Biochemist: The target is the bacterial ribosome-associated translation inhibitor RaiA: MRLTTLKATNMELTDAIRAYVDEKIEQLRRICGDFDPADDLKMEVGKSTQHHAKGPYYHAEMHLVLPGKELRAVHEGEDLYEAIDNVKDQLRRQIKEYKDRLKDKSQRASRPGKE

The starting nanobody is: AVQLQASGGGFVQPGGSLRLSCAASGFTFSDYIMGWFRQAPGKEREFVSAISEDGGKTYYADSVKGRFTISRDNSKNTVYLQMNSLRAEDTATYYCAALNLSGGPTGPSEYWGQGTQVTVSS

In silico complex, binder last:
Amino acid sequence: MRLTTLKATNMELTDAIRAYVDEKIEQLRRICGDFDPADDLKMEVGKSTQHHAKGPYYHAEMHLVLPGKELRAVHEGEDLYEAIDNVKDQLRRQIKEYKDRLKDKSQRASRPGKE
Amino acid sequence: AVQLQASGGGFVQPGGSLRLSCAASGFTFSDYIMGWFRQAPGKEREFVSAISEDGGKTYYADSVKGRFTISRDNSKNTVYLQMNSLRAEDTATYYCAALNLSGGPTGPSEYWGQGTQVTVSS
């Protein structure tokens, strides 16, 4: 899994934000296990000043392209770090579901005469 | 002028504890998320911990969860990092940073301190 794109909308990509994103991607890599390191991960973060009366609201989005599947996670919140955590956790759950489907197919294929 | 003065570093044996402090001046402290970052020689700077403007939310790198605790005192313009159960891999220069990610005054999106050295060695 490789972060190929990190984009920001209506906000600056600071060294602190990049370091936090890198931490969360490393957490995903540890959970994903033996996935191909060339898998394409794209991420966007952004700020909206017009979303709520309480001031700025943030969004985060992740896209991961896997063999035969594209995964997407989106979250909006009052805290950018929380939005990043949320999309990472959403993607983690989707990756687990993808792996479970691969496991089910492998188990069926490894039992001759059973379908 | 903006100033972030980190202190409390030093030499400690594995399993020991240190408490880092970062005193801030020159900006409205309560408008900023505060964070701790670290850099070992030959390595990239990495995230350690962050705390929201009012202290209600805290964030930790997986490598420090359960061992480090971030806190802030907005009346003293100071952020702290309590480091327990220190390991050799925690050896680094520790930097505090102020991050303007929500609703605060206009200006630079972040400020950085000079850092304080933490060395964990037997």

Structural biologist: Every structure and binding effect discussed here is computed, and none is measured.

Biochemist: Numbering sequentially along each chain, the first trial swaps binder Ala50 to Met in CDR2. What happens?

Structural biologist: Ala50 only grazes target Tyr81. With Met, predicted binding is much stronger. The longer side chain rests against target Tyr20 and Tyr81, probably filling space beside these helical aromatics that alanine leaves empty. This variant becomes the parent sequence, the one that swaps are made in and compared with.

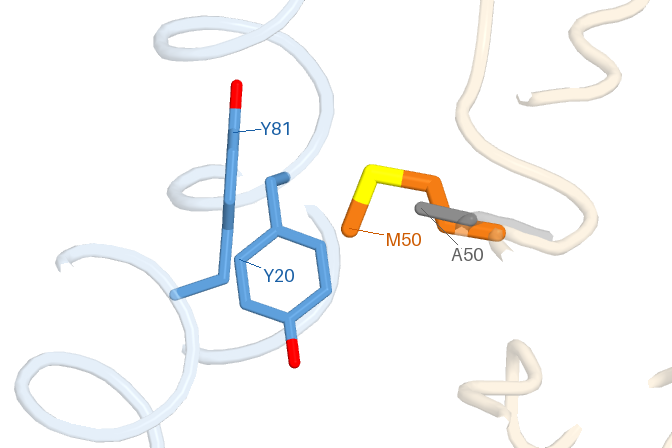
Ala50 to Met, with the old side chain in gray, the new one in orange and target Tyr20 and Tyr81 in blue. The close-ups each come from a single predicted structure, whose polar contacts are dashed; the description keeps to bonds found in a majority of the models.

Biochemist: What about binder Glu110 to Ile, in CDR3?

Structural biologist: Glu110 lies against target Thr14, hydrogen bonding to it and to the backbone of target Ala16. Predicted affinity is far lower after the swap, and no reliable binding mode emerges. A carboxylate likely suits this spot, where a target loop enters a helix, and isoleucine's side chain cannot accept hydrogen bonds.

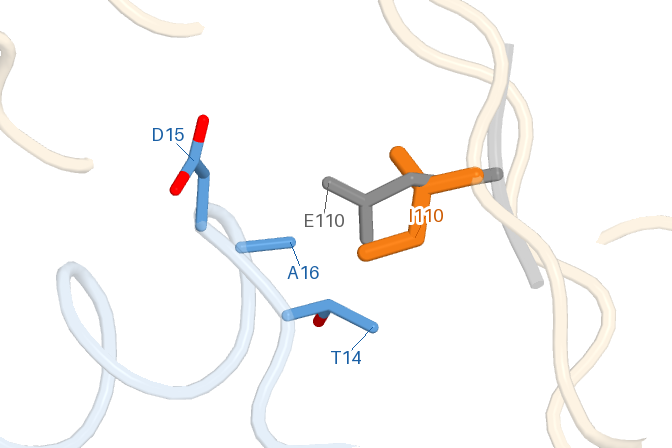
Glu110 to Ile, with target Thr14, Asp15 and Ala16.

Biochemist: And Glu110 to Arg?

Structural biologist: This reverses the charge facing target Thr14 and Ala16, and is predicted to be very damaging. The binder cannot be placed with confidence. Arginine donates hydrogen bonds where glutamate accepts them, so length and polarity seem insufficient.

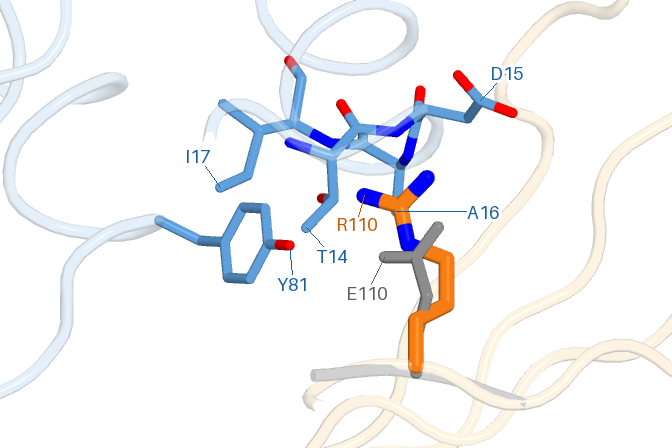
Glu110 to Arg, with target Thr14 through Ile17 and Tyr81.

Biochemist: How does binder Leu99 to Trp fare?

Structural biologist: Leu99, in CDR3, touches target Ala16 and Tyr81. The variant is expected to be a much weaker binder. Its placement is uncertain, but the double ring may be too large for the space between those residues.

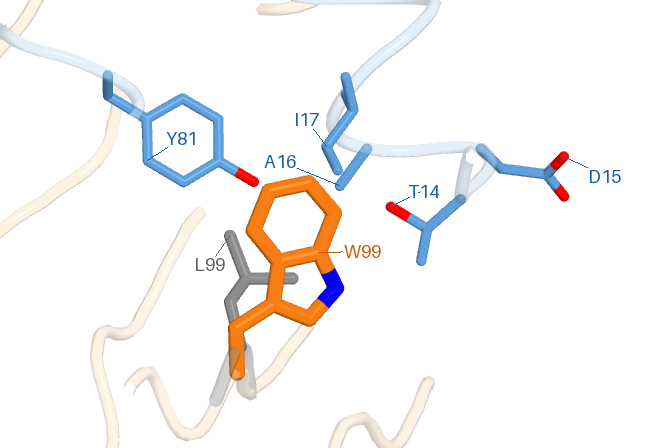
Leu99 to Trp, with target residues including Ala16 and Tyr81.

Biochemist: What does binder Met50 to Ile do?

Structural biologist: Met50 sits against target Tyr20 and Tyr81. The modelled interaction gets weaker with Ile. The binder adopts a different pose, with residue 50 meeting target Pro67, Tyr98 and Leu102. Perhaps the shorter, branched side chain cannot reach the original tyrosines as flexible methionine does. Met stays.

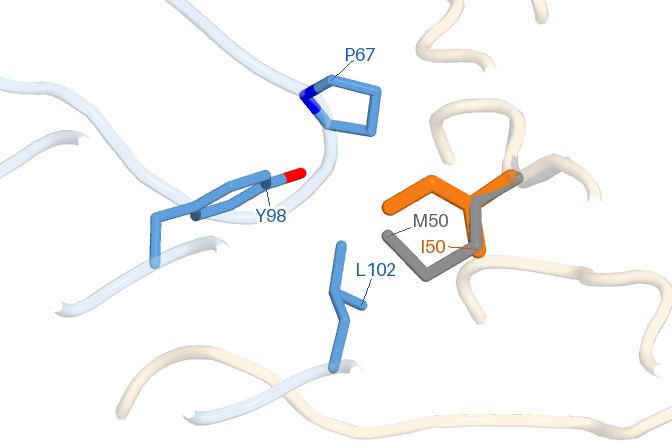
Met50 to Ile, with target Pro67, Tyr98 and Leu102.

Biochemist: What about binder Glu110 to Tyr?

Structural biologist: A phenol replaces the carboxylate that bonds to target Thr14 and the Ala16 backbone. Predicted binding is far weaker, with no dependable pose. Tyrosine can hydrogen bond, but one hydroxyl on a bulky ring probably cannot reproduce glutamate's geometry.

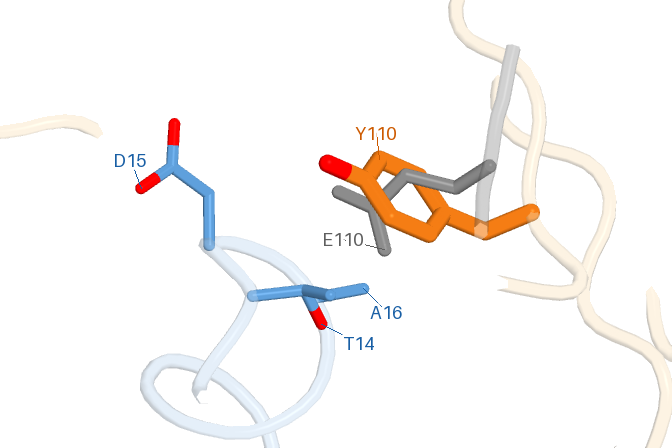
Glu110 to Tyr, with target Thr14, Asp15 and Ala16.

Biochemist: And Glu110 to Gly?

Structural biologist: That removes the side chain reaching target Thr14 and Ala16. Predicted affinity is much lower, and the complex is poorly defined. Since glycine adds no bulk, the result suggests that losing glutamate's bonds is costly in itself, though a looser loop could contribute.

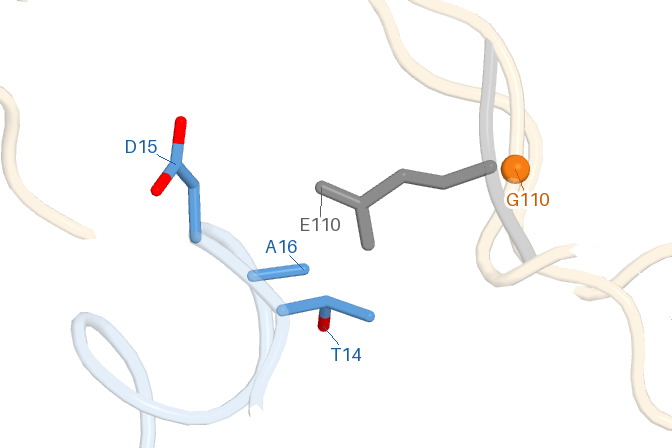
Glu110 to Gly, with target Thr14, Asp15 and Ala16.

Biochemist: In CDR2, what comes of binder Tyr59 to Phe?

Structural biologist: Tyr59 leans on target Tyr20 and Tyr81 and hydrogen bonds to target Asp79. The swap is predicted to be severely damaging, leaving no convincing arrangement of the two proteins. Only the hydroxyl is removed, so a polar tip appears to matter beside this acidic part of the target.

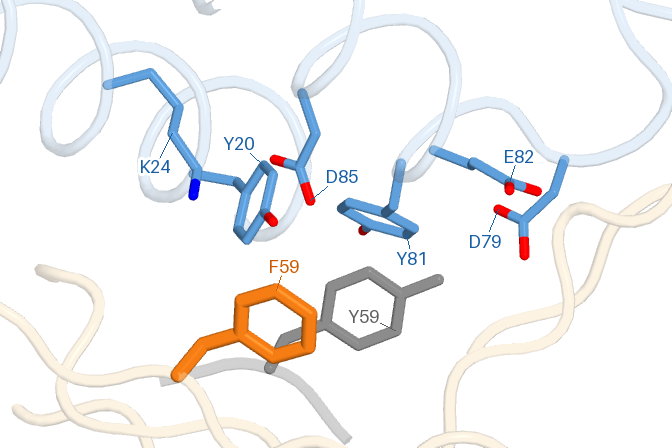
Tyr59 to Phe, with target residues including Tyr20, Asp79 and Tyr81.

Biochemist: How about binder Gly103 to Ser, in CDR3?

Structural biologist: Gly103 makes a backbone hydrogen bond to target Lys47. Serine is predicted to be tolerated, with no real change. The bond persists, presumably because it needs no particular side chain. The parent sequence keeps Gly.

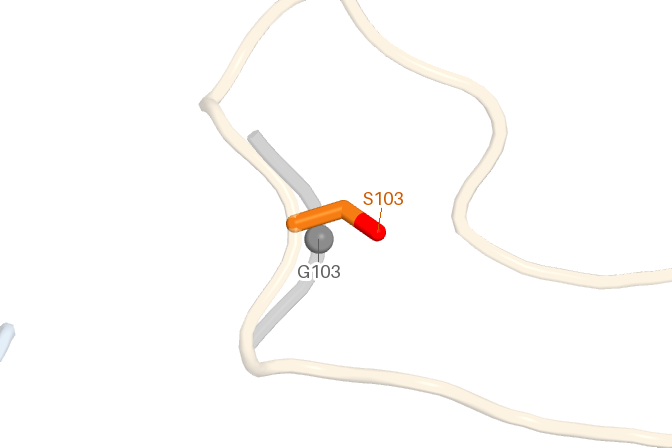
Gly103 to Ser, with no target residue near enough to draw.

Biochemist: What happens with binder Glu110 to Asn?

Structural biologist: The partner of target Thr14 and Ala16 becomes shorter and neutral. The modelled interaction gets much weaker. The binder shifts, and Asn110 merely brushes target Arg101 and Leu102. The amide may lack the reach or charge to hold the original site.

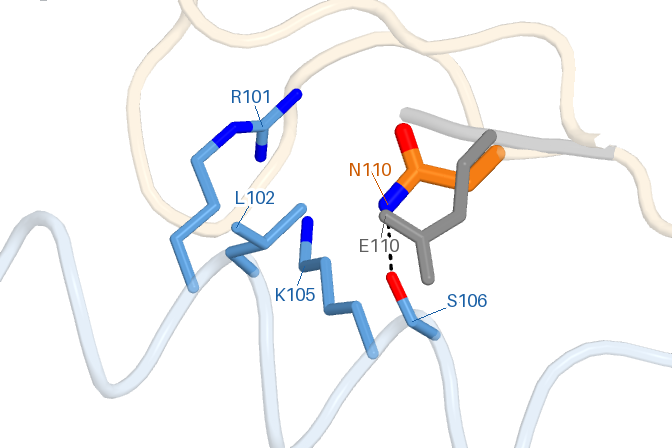
Glu110 to Asn, with target Arg101, Leu102, Lys105 and Ser106.

Biochemist: And binder Leu99 to His?

Structural biologist: Leucine offers target Ala16 and Tyr81 only nonpolar contact. Histidine is predicted to be advantageous. It keeps both contacts and adds a hydrogen bond to Tyr81, so its ring plausibly supplies a polar partner without tryptophan's bulk. Elsewhere, binder Glu44 is no longer close to the like-charged target Asp22, and binder Trp112 loses contact with Ala16. His99 joins the parent sequence.

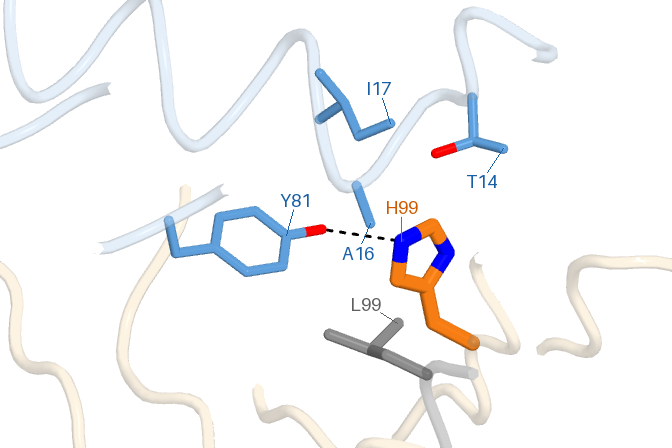
Leu99 to His, with target Thr14, Ala16, Ile17 and Tyr81.

Biochemist: On that background, what does binder Glu110 to Trp do?

Structural biologist: Glu110 now touches target Thr14 and Asp15, hydrogen bonding to Thr14 and the backbone of Asp15 and Ala16, despite Asp15's like charge. Predicted affinity is far lower with Trp, and no trustworthy pose results. Losing those bonds probably outweighs any relief of repulsion.

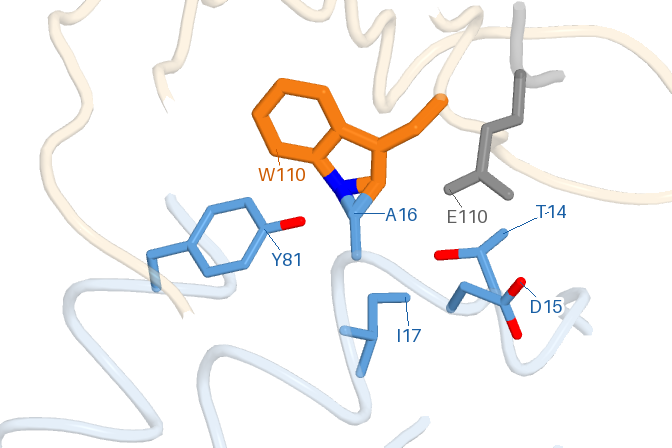
Glu110 to Trp, with target Thr14 through Ile17 and Tyr81.

Biochemist: What about binder Tyr59 to Lys?

Structural biologist: Here Tyr59 contacts target Tyr20, Tyr81 and Glu82 and hydrogen bonds to Asp79. Predicted affinity is higher with Lys. It still lies along both tyrosines, but trades the Asp79 bond for a salt bridge to target Asp85. Taken with the Phe result, this suggests the position needs a nonpolar stem with a tip that can engage an acidic residue. Binder Glu44 is again near target Asp22, and binder Trp112 regains target Ala16. Lys59 is carried forward.

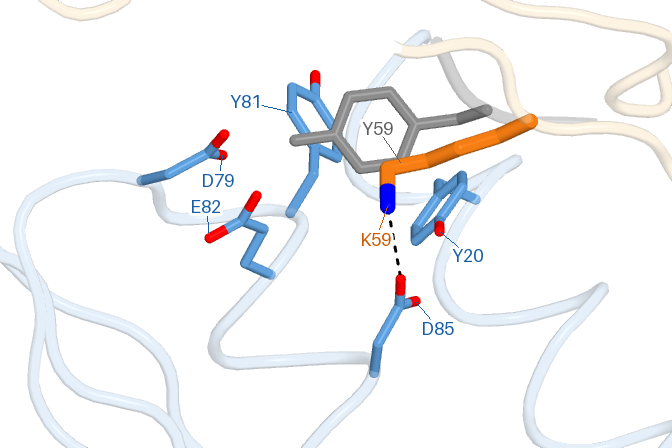
Tyr59 to Lys, with target Tyr20, Asp79, Tyr81, Glu82 and Asp85.

Biochemist: How does binder Pro108 to Ser, in CDR3, fare?

Structural biologist: Pro108 scarcely reaches target Glu12. Predicted binding is about the same after the swap. Serine makes no lasting target contact, so the position seems peripheral. Binder His99 picks up contacts with target Thr14 and Ile17, without evident benefit. Pro stays.

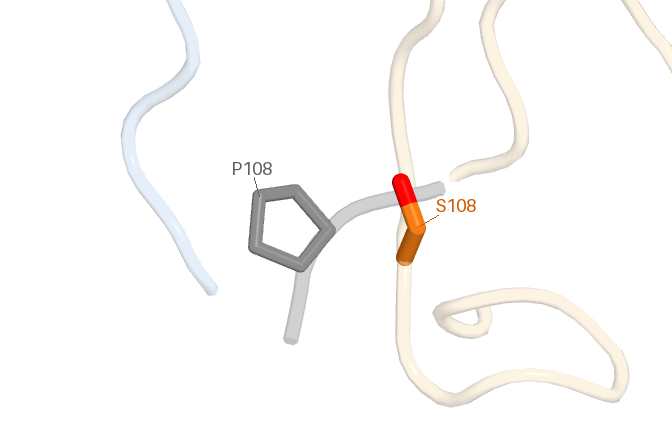
Pro108 to Ser, with no target residue close enough to show.

Biochemist: What does binder Glu110 to Arg do alongside His99 and Lys59?

Structural biologist: In this parent sequence, Glu110 rests on target Thr14 and Ala16 and hydrogen bonds to Thr14 and the Asp15 backbone, near Asp15's negative charge. The Arg variant is expected to be a far weaker binder, and its position on the target is unresolved. A positive charge might look attractive beside Asp15, but accepting hydrogen bonds apparently matters more.

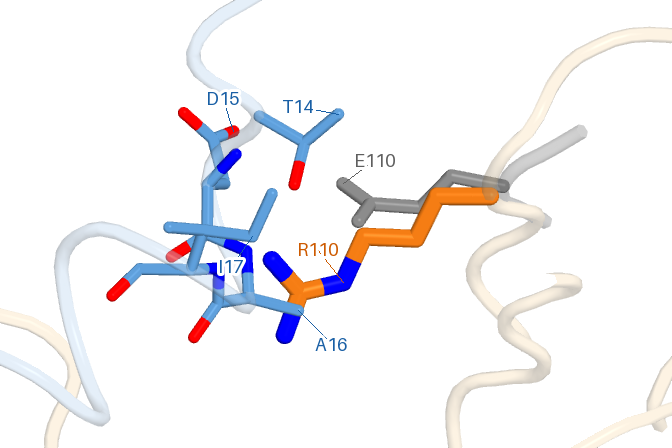
Glu110 to Arg, with target Thr14, Asp15, Ala16 and Ile17.

Biochemist: And Glu110 to Gly in the same parent sequence?

Structural biologist: The side chain lying along target Thr14, Asp15 and Ala16 goes, and predicted binding is much weaker. The binder shifts, with glycine making no stable contact. Binder Lys59 leaves target Tyr20, binder Ala61 leaves target Glu23, and binder Glu44 moves from target Asp22. Glu110 may therefore help position the whole binder.

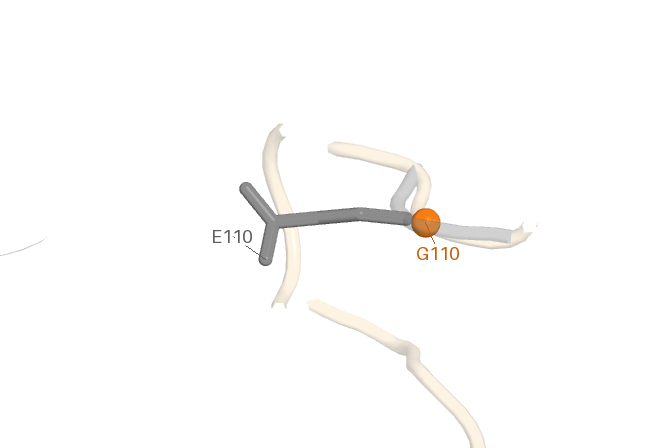
Glu110 to Gly, shown in close-up.

Biochemist: What comes of binder Leu101 to Val, in CDR3?

Structural biologist: Leu101 nestles against target Tyr58, Leu80 and Tyr81, with a backbone hydrogen bond to Tyr58. Predicted affinity is essentially unchanged. Valine preserves all those contacts, so a smaller hydrophobic side chain seems sufficient. The parent sequence retains Leu.

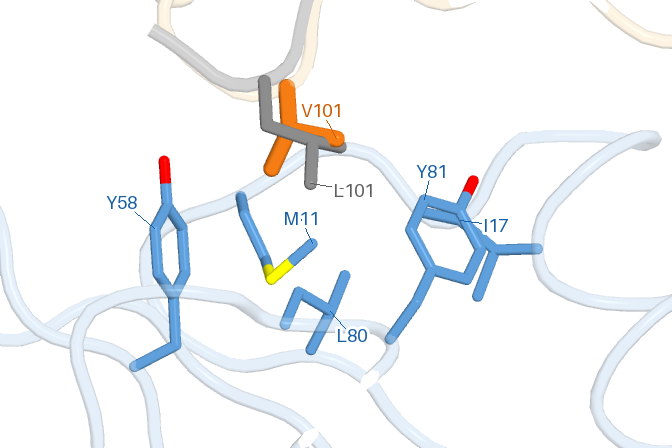
Leu101 to Val, with target residues including Tyr58, Leu80 and Tyr81.

Biochemist: And binder Pro105 to Thr, in the same loop?

Structural biologist: Pro105 has no consistent contact with the target. The swap is predicted to be tolerated, making little difference. Threonine finds no regular partner either, which likely explains the result, and it is not carried forward.

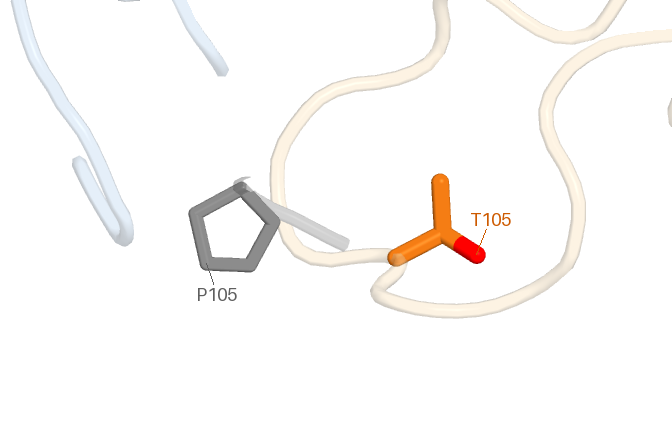
Pro105 to Thr, with no target residue near enough to draw.

Biochemist: Which design comes out best overall?

Structural biologist: The one combining Ala50 to Met, Leu99 to His and Tyr59 to Lys. Its predicted binding is much stronger than the starting nanobody's, and its interface is modelled with confidence. Its sequence is: AVQLQASGGGFVQPGGSLRLSCAASGFTFSDYIMGWFRQAPGKEREFVSMISEDGGKTKYADSVKGRFTISRDNSKNTVYLQMNSLRAEDTATYYCAAHNLSGGPTGPSEYWGQGTQVTVSS

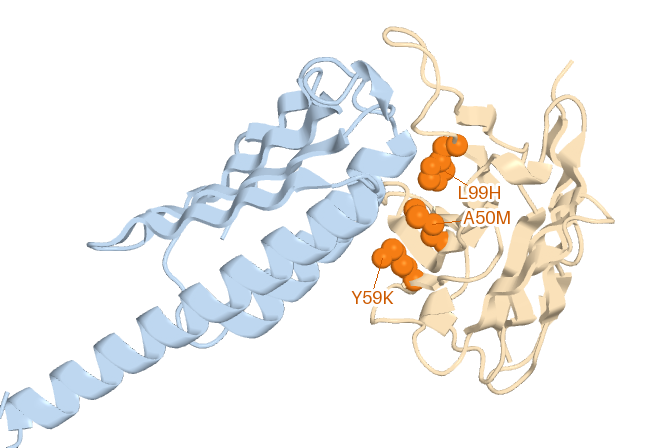
The whole final complex, with the target in pale blue, the binder in pale orange and binder Met50, Lys59 and His99 as orange spheres.

Biochemist: So what does this target want from a binder?

Structural biologist: The predictions favor surrounding target Tyr81, which binder Ile33, Met50, Lys59, His99 and Leu101 all touch. They prefer a long, flexible, nonpolar side chain at 50, a compact hydrogen-bonding ring at 99, and lysine at 59, lying along target Tyr20 and Tyr81 while reaching Asp85. Leu or Val serves at 101. At 110 they favor glutamate over every replacement tried, apparently for its hydrogen bonds around target Thr14.

The binder's framework adds contacts that no trial tests: Phe37, Phe47 and Trp112 cover the target helix from Asp15 to Glu23, and binder Asp62 forms a salt bridge with target Arg30. Binder positions 103, 105 and 108 accept the small polar residues tried. The predictions argue against Ala or Ile at 50, Phe at 59, Trp at 99, and giving up Glu110, even for a charge that looks complementary to target Asp15.